# Fitting a nanobody to an N-acetyltransferase domain surface

How do you bind a surface that is part exposed aromatic rings and part bare backbone? Rings can be buried against nonpolar side chains, while backbone groups give up their water favorably only when a partner meets them at the right distance and angle. This site, on an N-acetyltransferase domain-containing protein from Aeromicrobium, presents both. All structures and binding effects here are predictions from modelled interfaces, and none is measured.

Target: MAEIVTDRPADRRFELHVDGVLAGYVDYRVSGSEYALPHTRVLDQFGGRGLGTVLVVGALEQIAEQGGQVLPYCSFVPWVMRDRPDLAALVPEARRAEFGL

Starting nanobody: QVQLVESGGGLVQAGGSLRLSCAASGSLSGIDSVGWYRQAPGKQRDFLAVIFDFGDTYYADSVKGRFTISRDNAKNTAYLQMNSLKVEDTAVYYCAANRERNFNYRYWGQGTQVTVSS

Here is the predicted structure of the unmutated complex.
């Protein structure tokens, strides 16, 4: 098992595991189908490997599969979205300017 | 409070290399990203690169493959390695830091001049 992003609803976060070891997470609050993403963490021992991007892309793709929307309050998530216009589209159009999208 | 000091600028011939440094002082916890920007005379300040505390990076298309951002967390310093420099890279280079994962708060350095001669 390499890099797996898993939704953990009981903990209200998406988790990245690398070879079964927790490497990072994106916290969320969800109302209906709208996910507020206030915080992204990559654990220190996994830093410098591009795993923050893997984690966020995986989380956003899972939200997109559910037809959900995203409010990316975490400063890292909008940077991922600038490289992925298809994922930036998850942000409600009226709110995109607020996040620099 | 974060204070940023850039260094490593100077005069270099086209095709050459420079490494810029951005030393951060003050409170060290909560700095989530450091970015590099540049401003040529009469132009707007342009984004170049950003590195996050967990090491992920993003680059402007104009510098991908030529510039590399890195950071040394033990020294609270970020670096911009600039290779294959062109005359159009001549500008004042600034570093900027975001604190506490706050999208709207950014601290700027004073800038360092890079001049690329043909």
């Amino acid at each position: 098992m390499a890099e797996i992003v898993t939704d953990r609803p009981a903990d209200r976060r998406f988790e990245l595991h690398v070879d079964g070891v927790l490497a990072g997470y994106v916290d969320y609050r969800v109302s209906g189908s709208e996910y507020a993403l206030p915080h992204t963490r990559v654990l220190d021992q996994f830093g410098g490997r591009g795993l923050g991007t893997v984690l966020v892309v995986g989380a956003l793709e899972q939200i997109a599969e559910q037809g959900g929307q995203v409010l990316p309050y975490c400063s890292f998530v909008p940077w991922v979205m600038r490289d992925r216009p298809d994922l930036a589209a998850l942000v409600p159009e009226a709110r995109r300017a607020e996040f620099g999208l | 409070q974060v204070q940023l000091v850039e260094s490593g600028g100077g005069l270099v011939q086209a095709g050459g290399s420079l490494r810029l440094s951005c030393a951060a002082s003050g409170s060290l916890s909560g700095i989530d990203s450091v970015g590099w920007y540049r401003q040529a005379p009469g132009k707007q300040r342009d984004f170049l690169a950003v590195i996050f505390d967990f090491g992920d990076t993003y680059y402007a298309d104009s510098v991908k493959g030529r510039f590399t951002i890195s950071r040394d967390n033990a020294k609270n310093t970020a670096y911009l390695q600039m290779n294959s420099l062109k005359v159009e890279d001549t500008a004042v280079y600034y570093c900027a830091a975001n604190r506490e994962r706050n999208f709207n708060y950014r601290y700027w350095g004073q800038g360092t001049q890079v001049t690329v001669s043909s």

Numbering is sequential along each chain, with no antibody scheme. Mutations are always in the nanobody, and each mutant is compared with the parent, meaning the best design so far.

At the start, nanobody F47, V50, F52 and Y58 surround the target's helical W79. Nanobody F54 and D56 face the target's glycine-rich stretch around G48 to G52, while CDR3 reaches target H39, F99 and G100.

## D56E/E100D/F103Y

In CDR2, D56 lies against target G50, G52 and F76 and hydrogen bonds to the G52 and T53 backbone and to T53 itself. In CDR3, E100 has no regular partner and F103 touches target F99 and G100.

The mutant ranks higher and becomes the parent. E56 keeps the aspartate's contacts and adds a bond to the target L51 backbone, so its longer reach may fit the carboxylate better against this helix. D100 stays unengaged, Y103 moves to target Y73, and Y58 loses target T53, V80 and D83. No single mutation can take the credit.

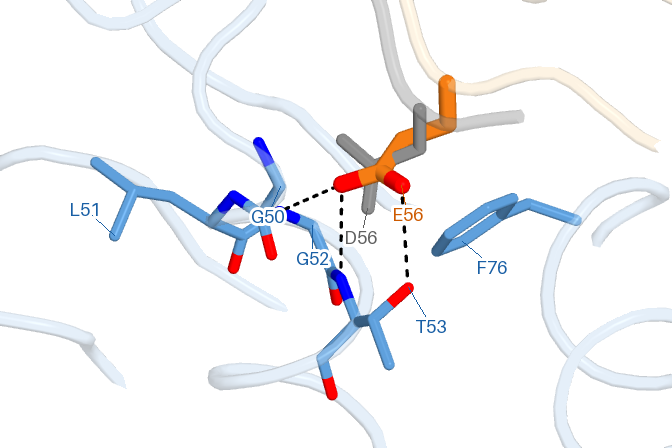
D56E beside target G50, L51, G52, T53 and F76, with the old side chain gray, the new one orange and the target blue. Here and below, any dashes link polar atoms that lie close in one sampled model; the discussion ignores those that don't recur across predictions.

## D32Y

D32, in CDR1, now only grazes target S75.

Predicted affinity decreases sharply, and the model cannot place the mutant reliably. A much larger side chain may be hard to accommodate in this parent, but without a dependable structure that remains a guess.

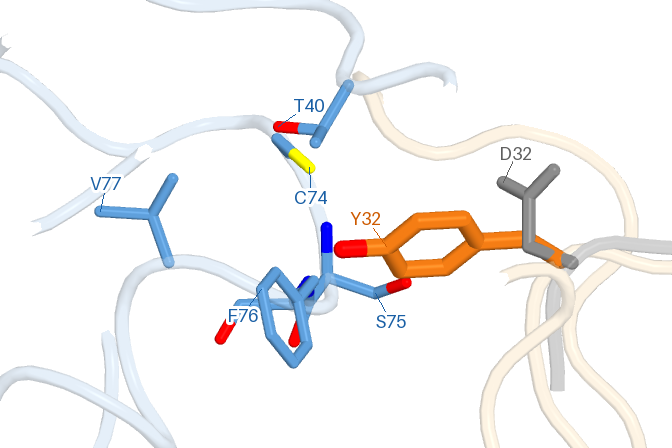
D32Y overlaid on the parent's pose, near target T40, C74, S75 and F76.

## Y58L

The CDR2 ring of Y58 rests on target F76 and W79.

The mutant falls far behind in the prediction, with no trustworthy binding mode. Leucine is hydrophobic, but probably lacks the reach and flat face to cover both target rings.

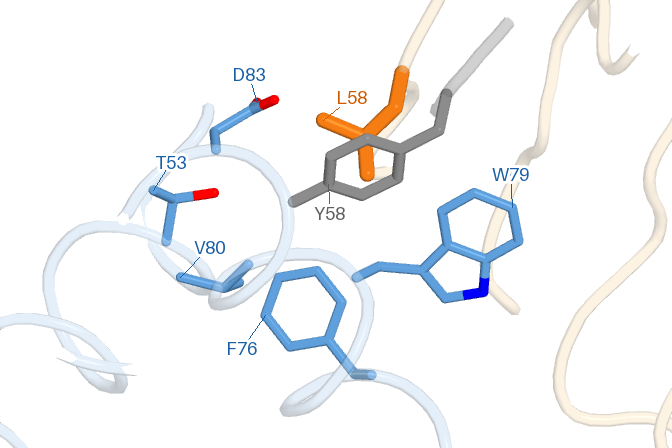
Y58L near target F76, W79 and V80.

## D32Y/V50I/N98D

D32 and the CDR3 residue N98 each brush target S75, while V50 in CDR2 sits against target W79.

This combination outperforms the parent by a wide margin in silico and replaces it. Y32 hydrogen bonds to the target T40 backbone and leans on C74 and F76. I50 stays on target W79, and D98 has no lasting contact. Since D32Y alone did badly, its effect seems to depend on one or both companion mutations, though the contacts don't show how.

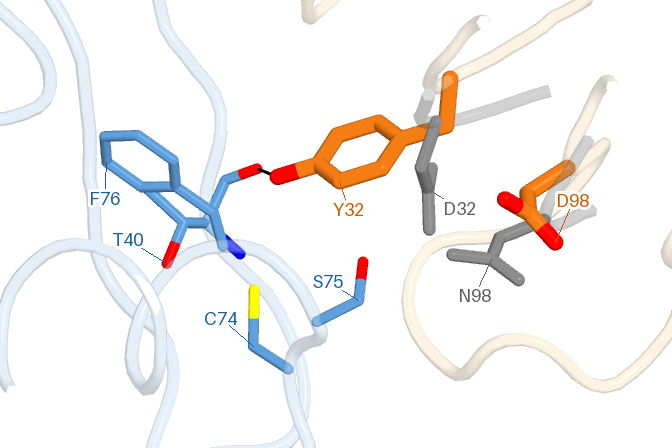
D32Y and N98D with target T40, C74, S75 and F76.

## G30S

G30, in CDR1, makes no persistent contact with the target.

The ranking is essentially unchanged, so the parent stays. S30 finds no partner either, which suggests that a small side chain here matters little.

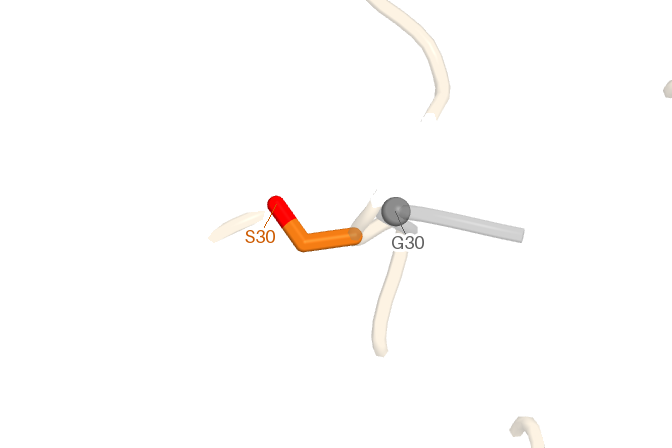
G30S, with no target residue near enough to draw.

## Y32F/I50M/Y58H

Y32 bonds to the target T40 backbone and touches C74 and F76. I50 contacts target W79, and Y58 spans target F76 and W79.

The mutant ranks lower. F32 keeps the packing but has no hydroxyl for the hydrogen bond. M50 and H58 both touch target W79, but H58 misses F76. Elsewhere, F54 gains target T40 and E56 loses its bond to target L51. Any of the losses could contribute.

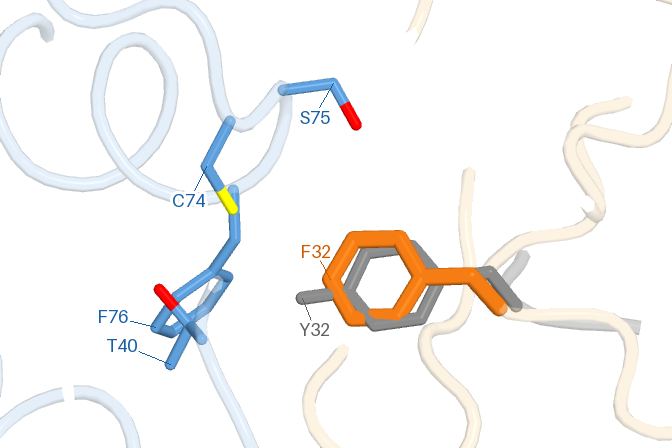
Y32F beside target T40, C74, S75 and F76.

## F54M/Y58W/N102I

F54, in CDR2, nestles against target V42, G52 and F76 and makes a backbone-to-backbone hydrogen bond with G48. Y58 covers target F76 and W79, and N102 in CDR3 skims target Y73 and S75.

The result is expected to be a much weaker binder, and its placement is uncertain. Reshaping two CDR2 aromatics may spoil the fit around target F76, though N102I could also be responsible.

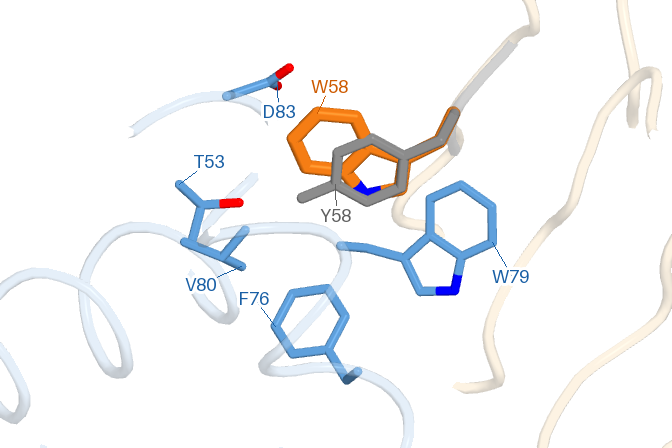
Y58W superimposed on the parent's pose, near target F76, W79 and D83.

## Y58L/N102G/Y103W

Y58 contacts target F76 and W79, N102 lightly touches target Y73 and S75, and Y103 lies on target S75 while hydrogen bonding to W79.

This mutant underperforms in silico. L58 reaches only target W79, G102 has no stable contact, and W103 trades the tyrosine's partners for target Y73. Lost coverage of target F76 is a plausible cost, alongside the lost hydrogen bond.

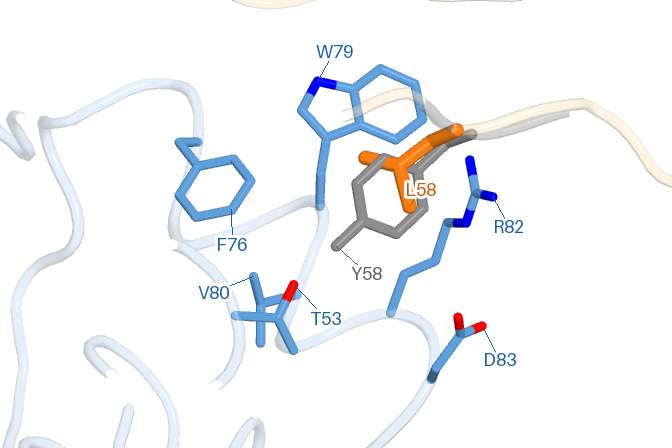
Y58L with target F76, W79, R82 and D83.

## Y58T

The parent's Y58 bridges target F76 and W79.

Predicted affinity drops steeply. T58 still touches target W79 but no longer F76, as with histidine and leucine in the mutants that could be placed. Because this mutation comes alone, it strengthens the case that the position needs to cover both rings.

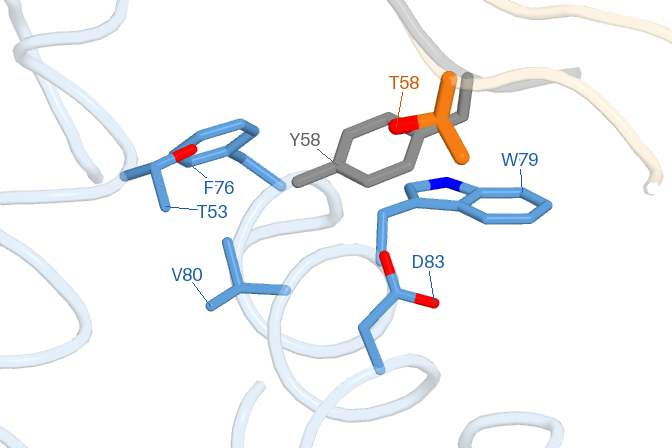
Y58T near target F76, W79 and V80.

## R101A

R101, in CDR3, rests against target H39, and its backbone hydrogen bonds to both the backbone and side chain of target S75.

The mutant comes out ahead in the prediction and is the new parent. A101 preserves all those contacts, so the long charged side chain was apparently unnecessary. Removing it may spare the cost of ordering or desolvating an arginine that forms no salt bridge with the target.

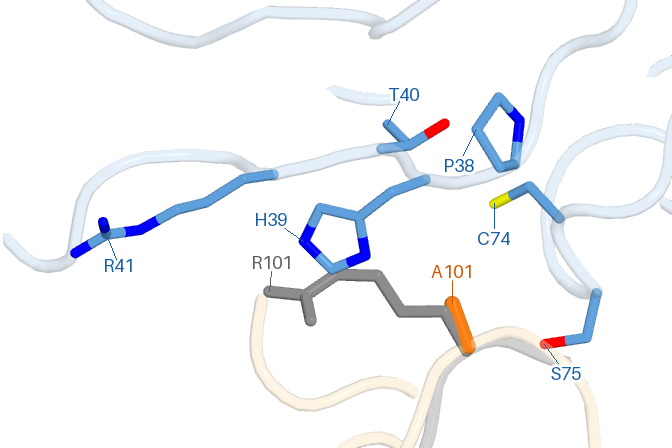
R101A among target H39, R41, C74 and S75.

## Y32D

In this parent, Y32 touches target H39 and bonds to the T40 backbone.

Restoring the original aspartate ranks lower. D32 makes only glancing contact with target S75, and A101 loses target H39 and its backbone-to-backbone bond with S75. Tyrosine therefore helps in this background, perhaps partly by steadying CDR3, even though it hurt when first tried alone.

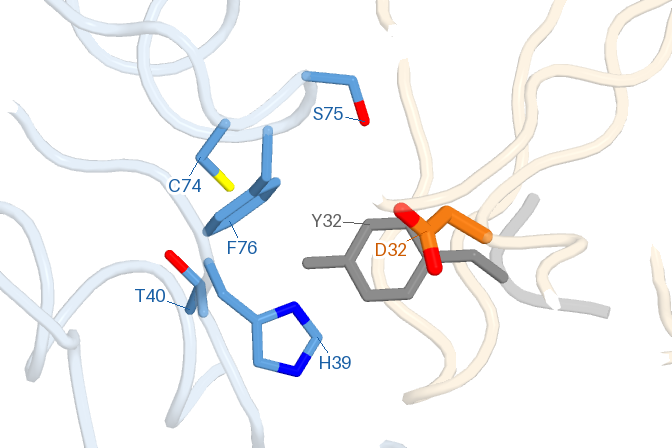
Y32D near target H39, T40 and S75.

## Y32V/F54I/E56L

Y32 engages target H39 and T40. F54 touches target V42 and F76 and pairs with the G48 backbone, while E56 hydrogen bonds to target G52 and T53.

Predicted affinity decreases greatly, and no reliable complex emerges. Valine and leucine cannot make the side-chain hydrogen bonds of the residues they replace, which may explain part of the loss, but F54's ring is gone too.

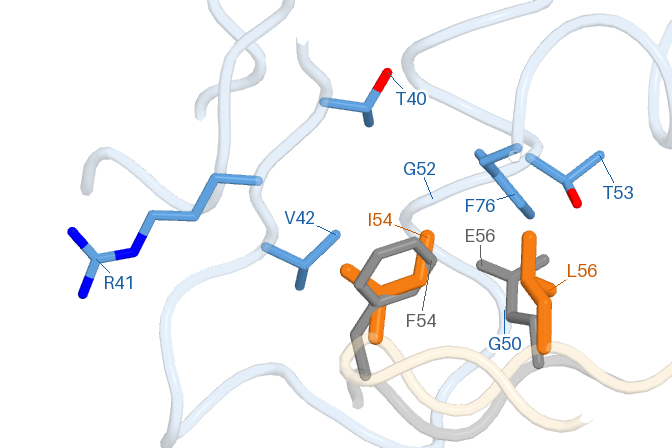
F54I and E56L overlaid on the parent's pose, with target V42, G52, T53 and F76.

## F54L/Y58F/N102Y

F54 and Y58 share target F76, with F54 also on target V42 and Y58 on target W79. N102 sits at the fringe of target P38, Y73 and C74.

The mutant ranks far lower and cannot be positioned with confidence. Two of these swaps look conservative, but leucine may fit poorly where a ring sat, and tyrosine may crowd position 102. The role of the Y58 hydroxyl stays unresolved.

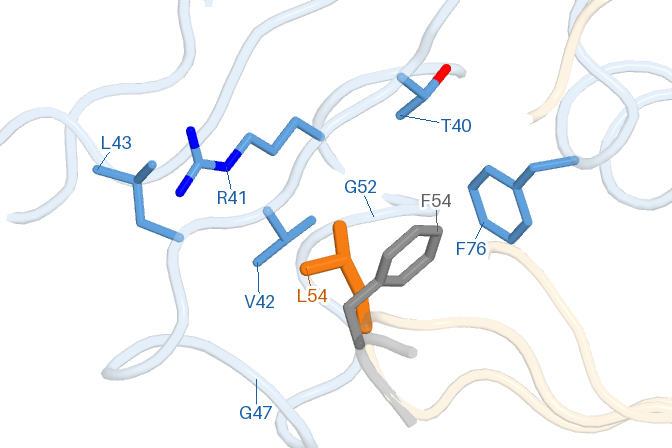
F54L placed on the parent's pose, near target V42, G52 and F76.

## Y32F/I50P/F54I

Y32 meets target H39 and T40, I50 touches target W79, and F54 contacts target V42, G48 and F76.

This one underperforms badly in silico, without a dependable pose. Proline could distort the strand leading into CDR2, on top of the missing hydroxyl at 32 and ring at 54.

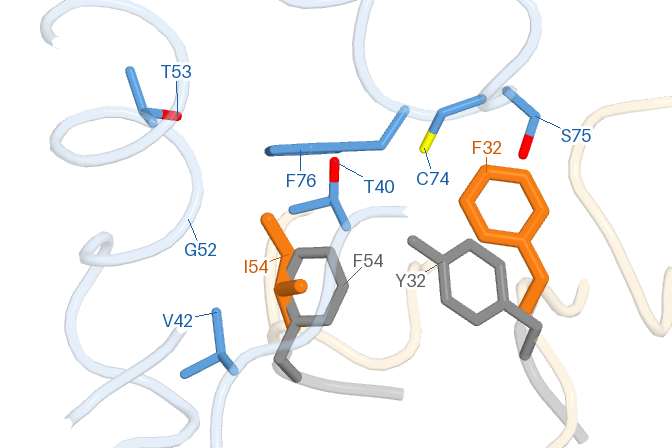
F54I and Y32F superimposed on the parent's pose, with target T40, V42 and F76.

## E56I/Y58L/A101Q

E56 hydrogen bonds to target G52 and T53, Y58 lies across target F76 and W79, and A101 meets target H39 and S75.

A far weaker binder is expected, and the model leaves its orientation in doubt. Y58L was already costly alone in an earlier parent, and isoleucine cannot replace a carboxylate's hydrogen bonds. Little can be concluded about Q101.

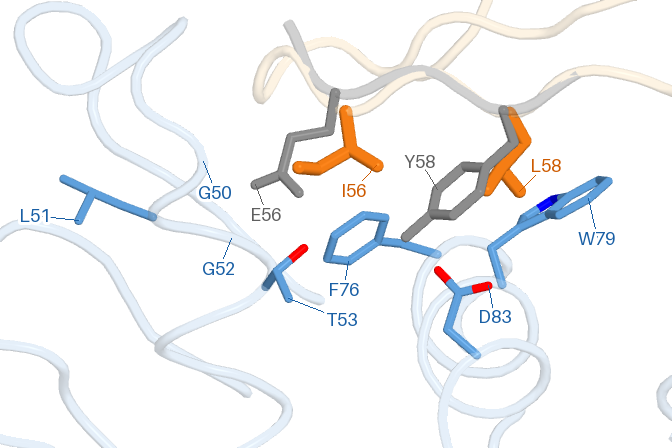
E56I and Y58L overlaid on the parent's pose, near target G52, T53, F76 and W79.

## F52L

F52, in CDR2, presses against target S75, F76 and W79.

The mutant comes out well behind in the prediction, with no convincing complex. This single mutation suggests that hydrophobicity is not enough here, and that the size and flatness of the ring matter.

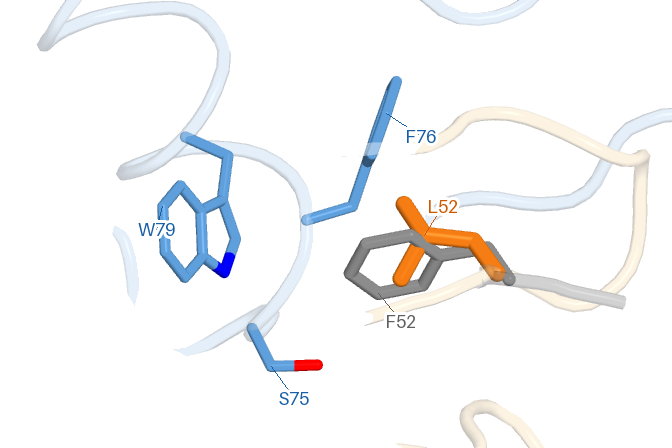
F52L set on the parent's pose, beside target S75, F76 and W79.

## G55Y

G55, in CDR2, makes only marginal contact with target G48.

Predicted affinity increases, and Y55 is carried forward. The new ring lies on target G47, and A101 gains contact with target C74. Glycine leaves the target backbone exposed, which probably gives a flat side chain extra surface to bury.

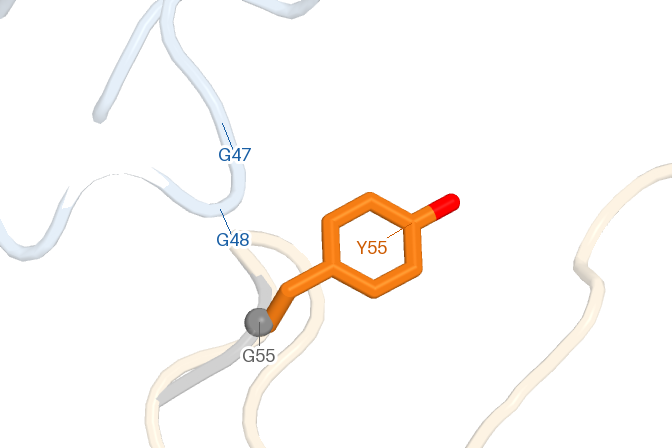
G55Y next to target G47 and G48.

## Y32F/F52L/F54W

Y32 touches target H39 and C74 and bonds to T40. F52 contacts target S75, F76 and W79, and F54 meets target V42, G48 and F76.

The mutant ranks much lower, and its binding mode is unresolved. F52L alone could account for that, so this says little about tryptophan at 54.

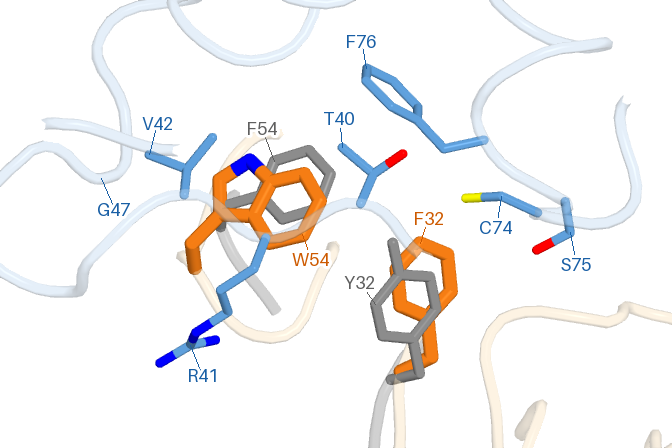
F54W and Y32F with target T40, V42, C74 and F76.

## F52L/F54I/Y103T

F52 and F54 both lean on target F76 and extend to target W79 and V42 respectively. Y103 rests on target S75.

Predicted affinity falls heavily, again without a credible placement. Stripping two rings from around target F76 is a likely cause, and it hides any effect of T103.

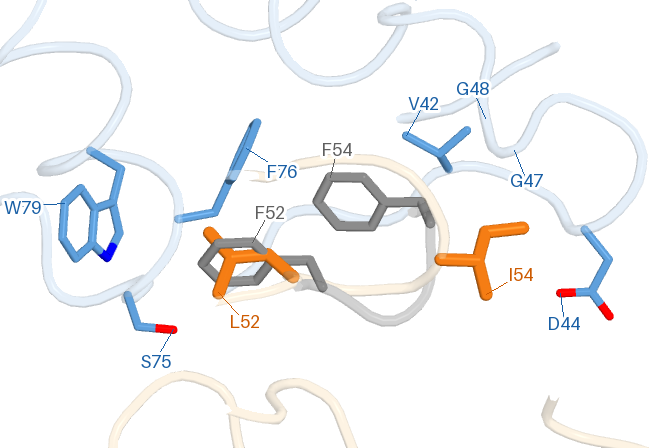
F54I and F52L overlaid on the parent's pose, near target V42, F76 and W79.

## What this target wants from a binder

The best design overall carries D32Y/V50I/G55Y/D56E/N98D/E100D/R101A/F103Y. It ranks far above the starting nanobody and has a confidently predicted interface.

Final nanobody: QVQLVESGGGLVQAGGSLRLSCAASGSLSGIYSVGWYRQAPGKQRDFLAIIFDFYETYYADSVKGRFTISRDNAKNTAYLQMNSLKVEDTAVYYCAADRDANYNYRYWGQGTQVTVSS

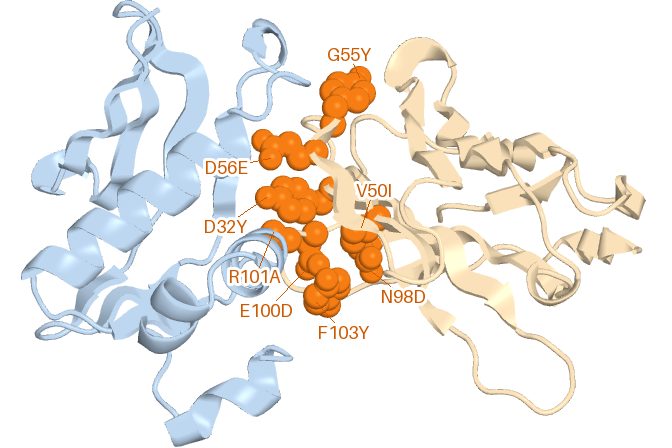
The final complex, with the target pale blue, the nanobody pale orange and the mutated side chains as orange spheres.

The predictions favor an aromatic cover over target F76 and W79. Nanobody F52 and Y58 each touch both rings and have the clearest single-mutation support, while F47 and I50 add packing on target W79. Nanobody F54 links target V42 and F76; every mutant replacing it fares poorly, although it is never changed alone.

Around that core, they favor partners for the target's backbone. Nanobody E56 offers a carboxylate to target L51, G52 and T53, and Y55 lays a ring on target G47. Nanobody Y32 bonds to target T40, but its benefit appears only in designs that also carry I50 and D98. In CDR3, alanine is preferred to arginine at 101, where the backbone bonds to target S75, and N102 hydrogen bonds to the backbone of target P38 and Y73.

The predictions argue most clearly against smaller, nonaromatic side chains at nanobody positions 52 and 58. More tentatively, since those mutations come in groups, they also discourage replacing F54 or removing the hydrogen-bonding groups at 32 and 56.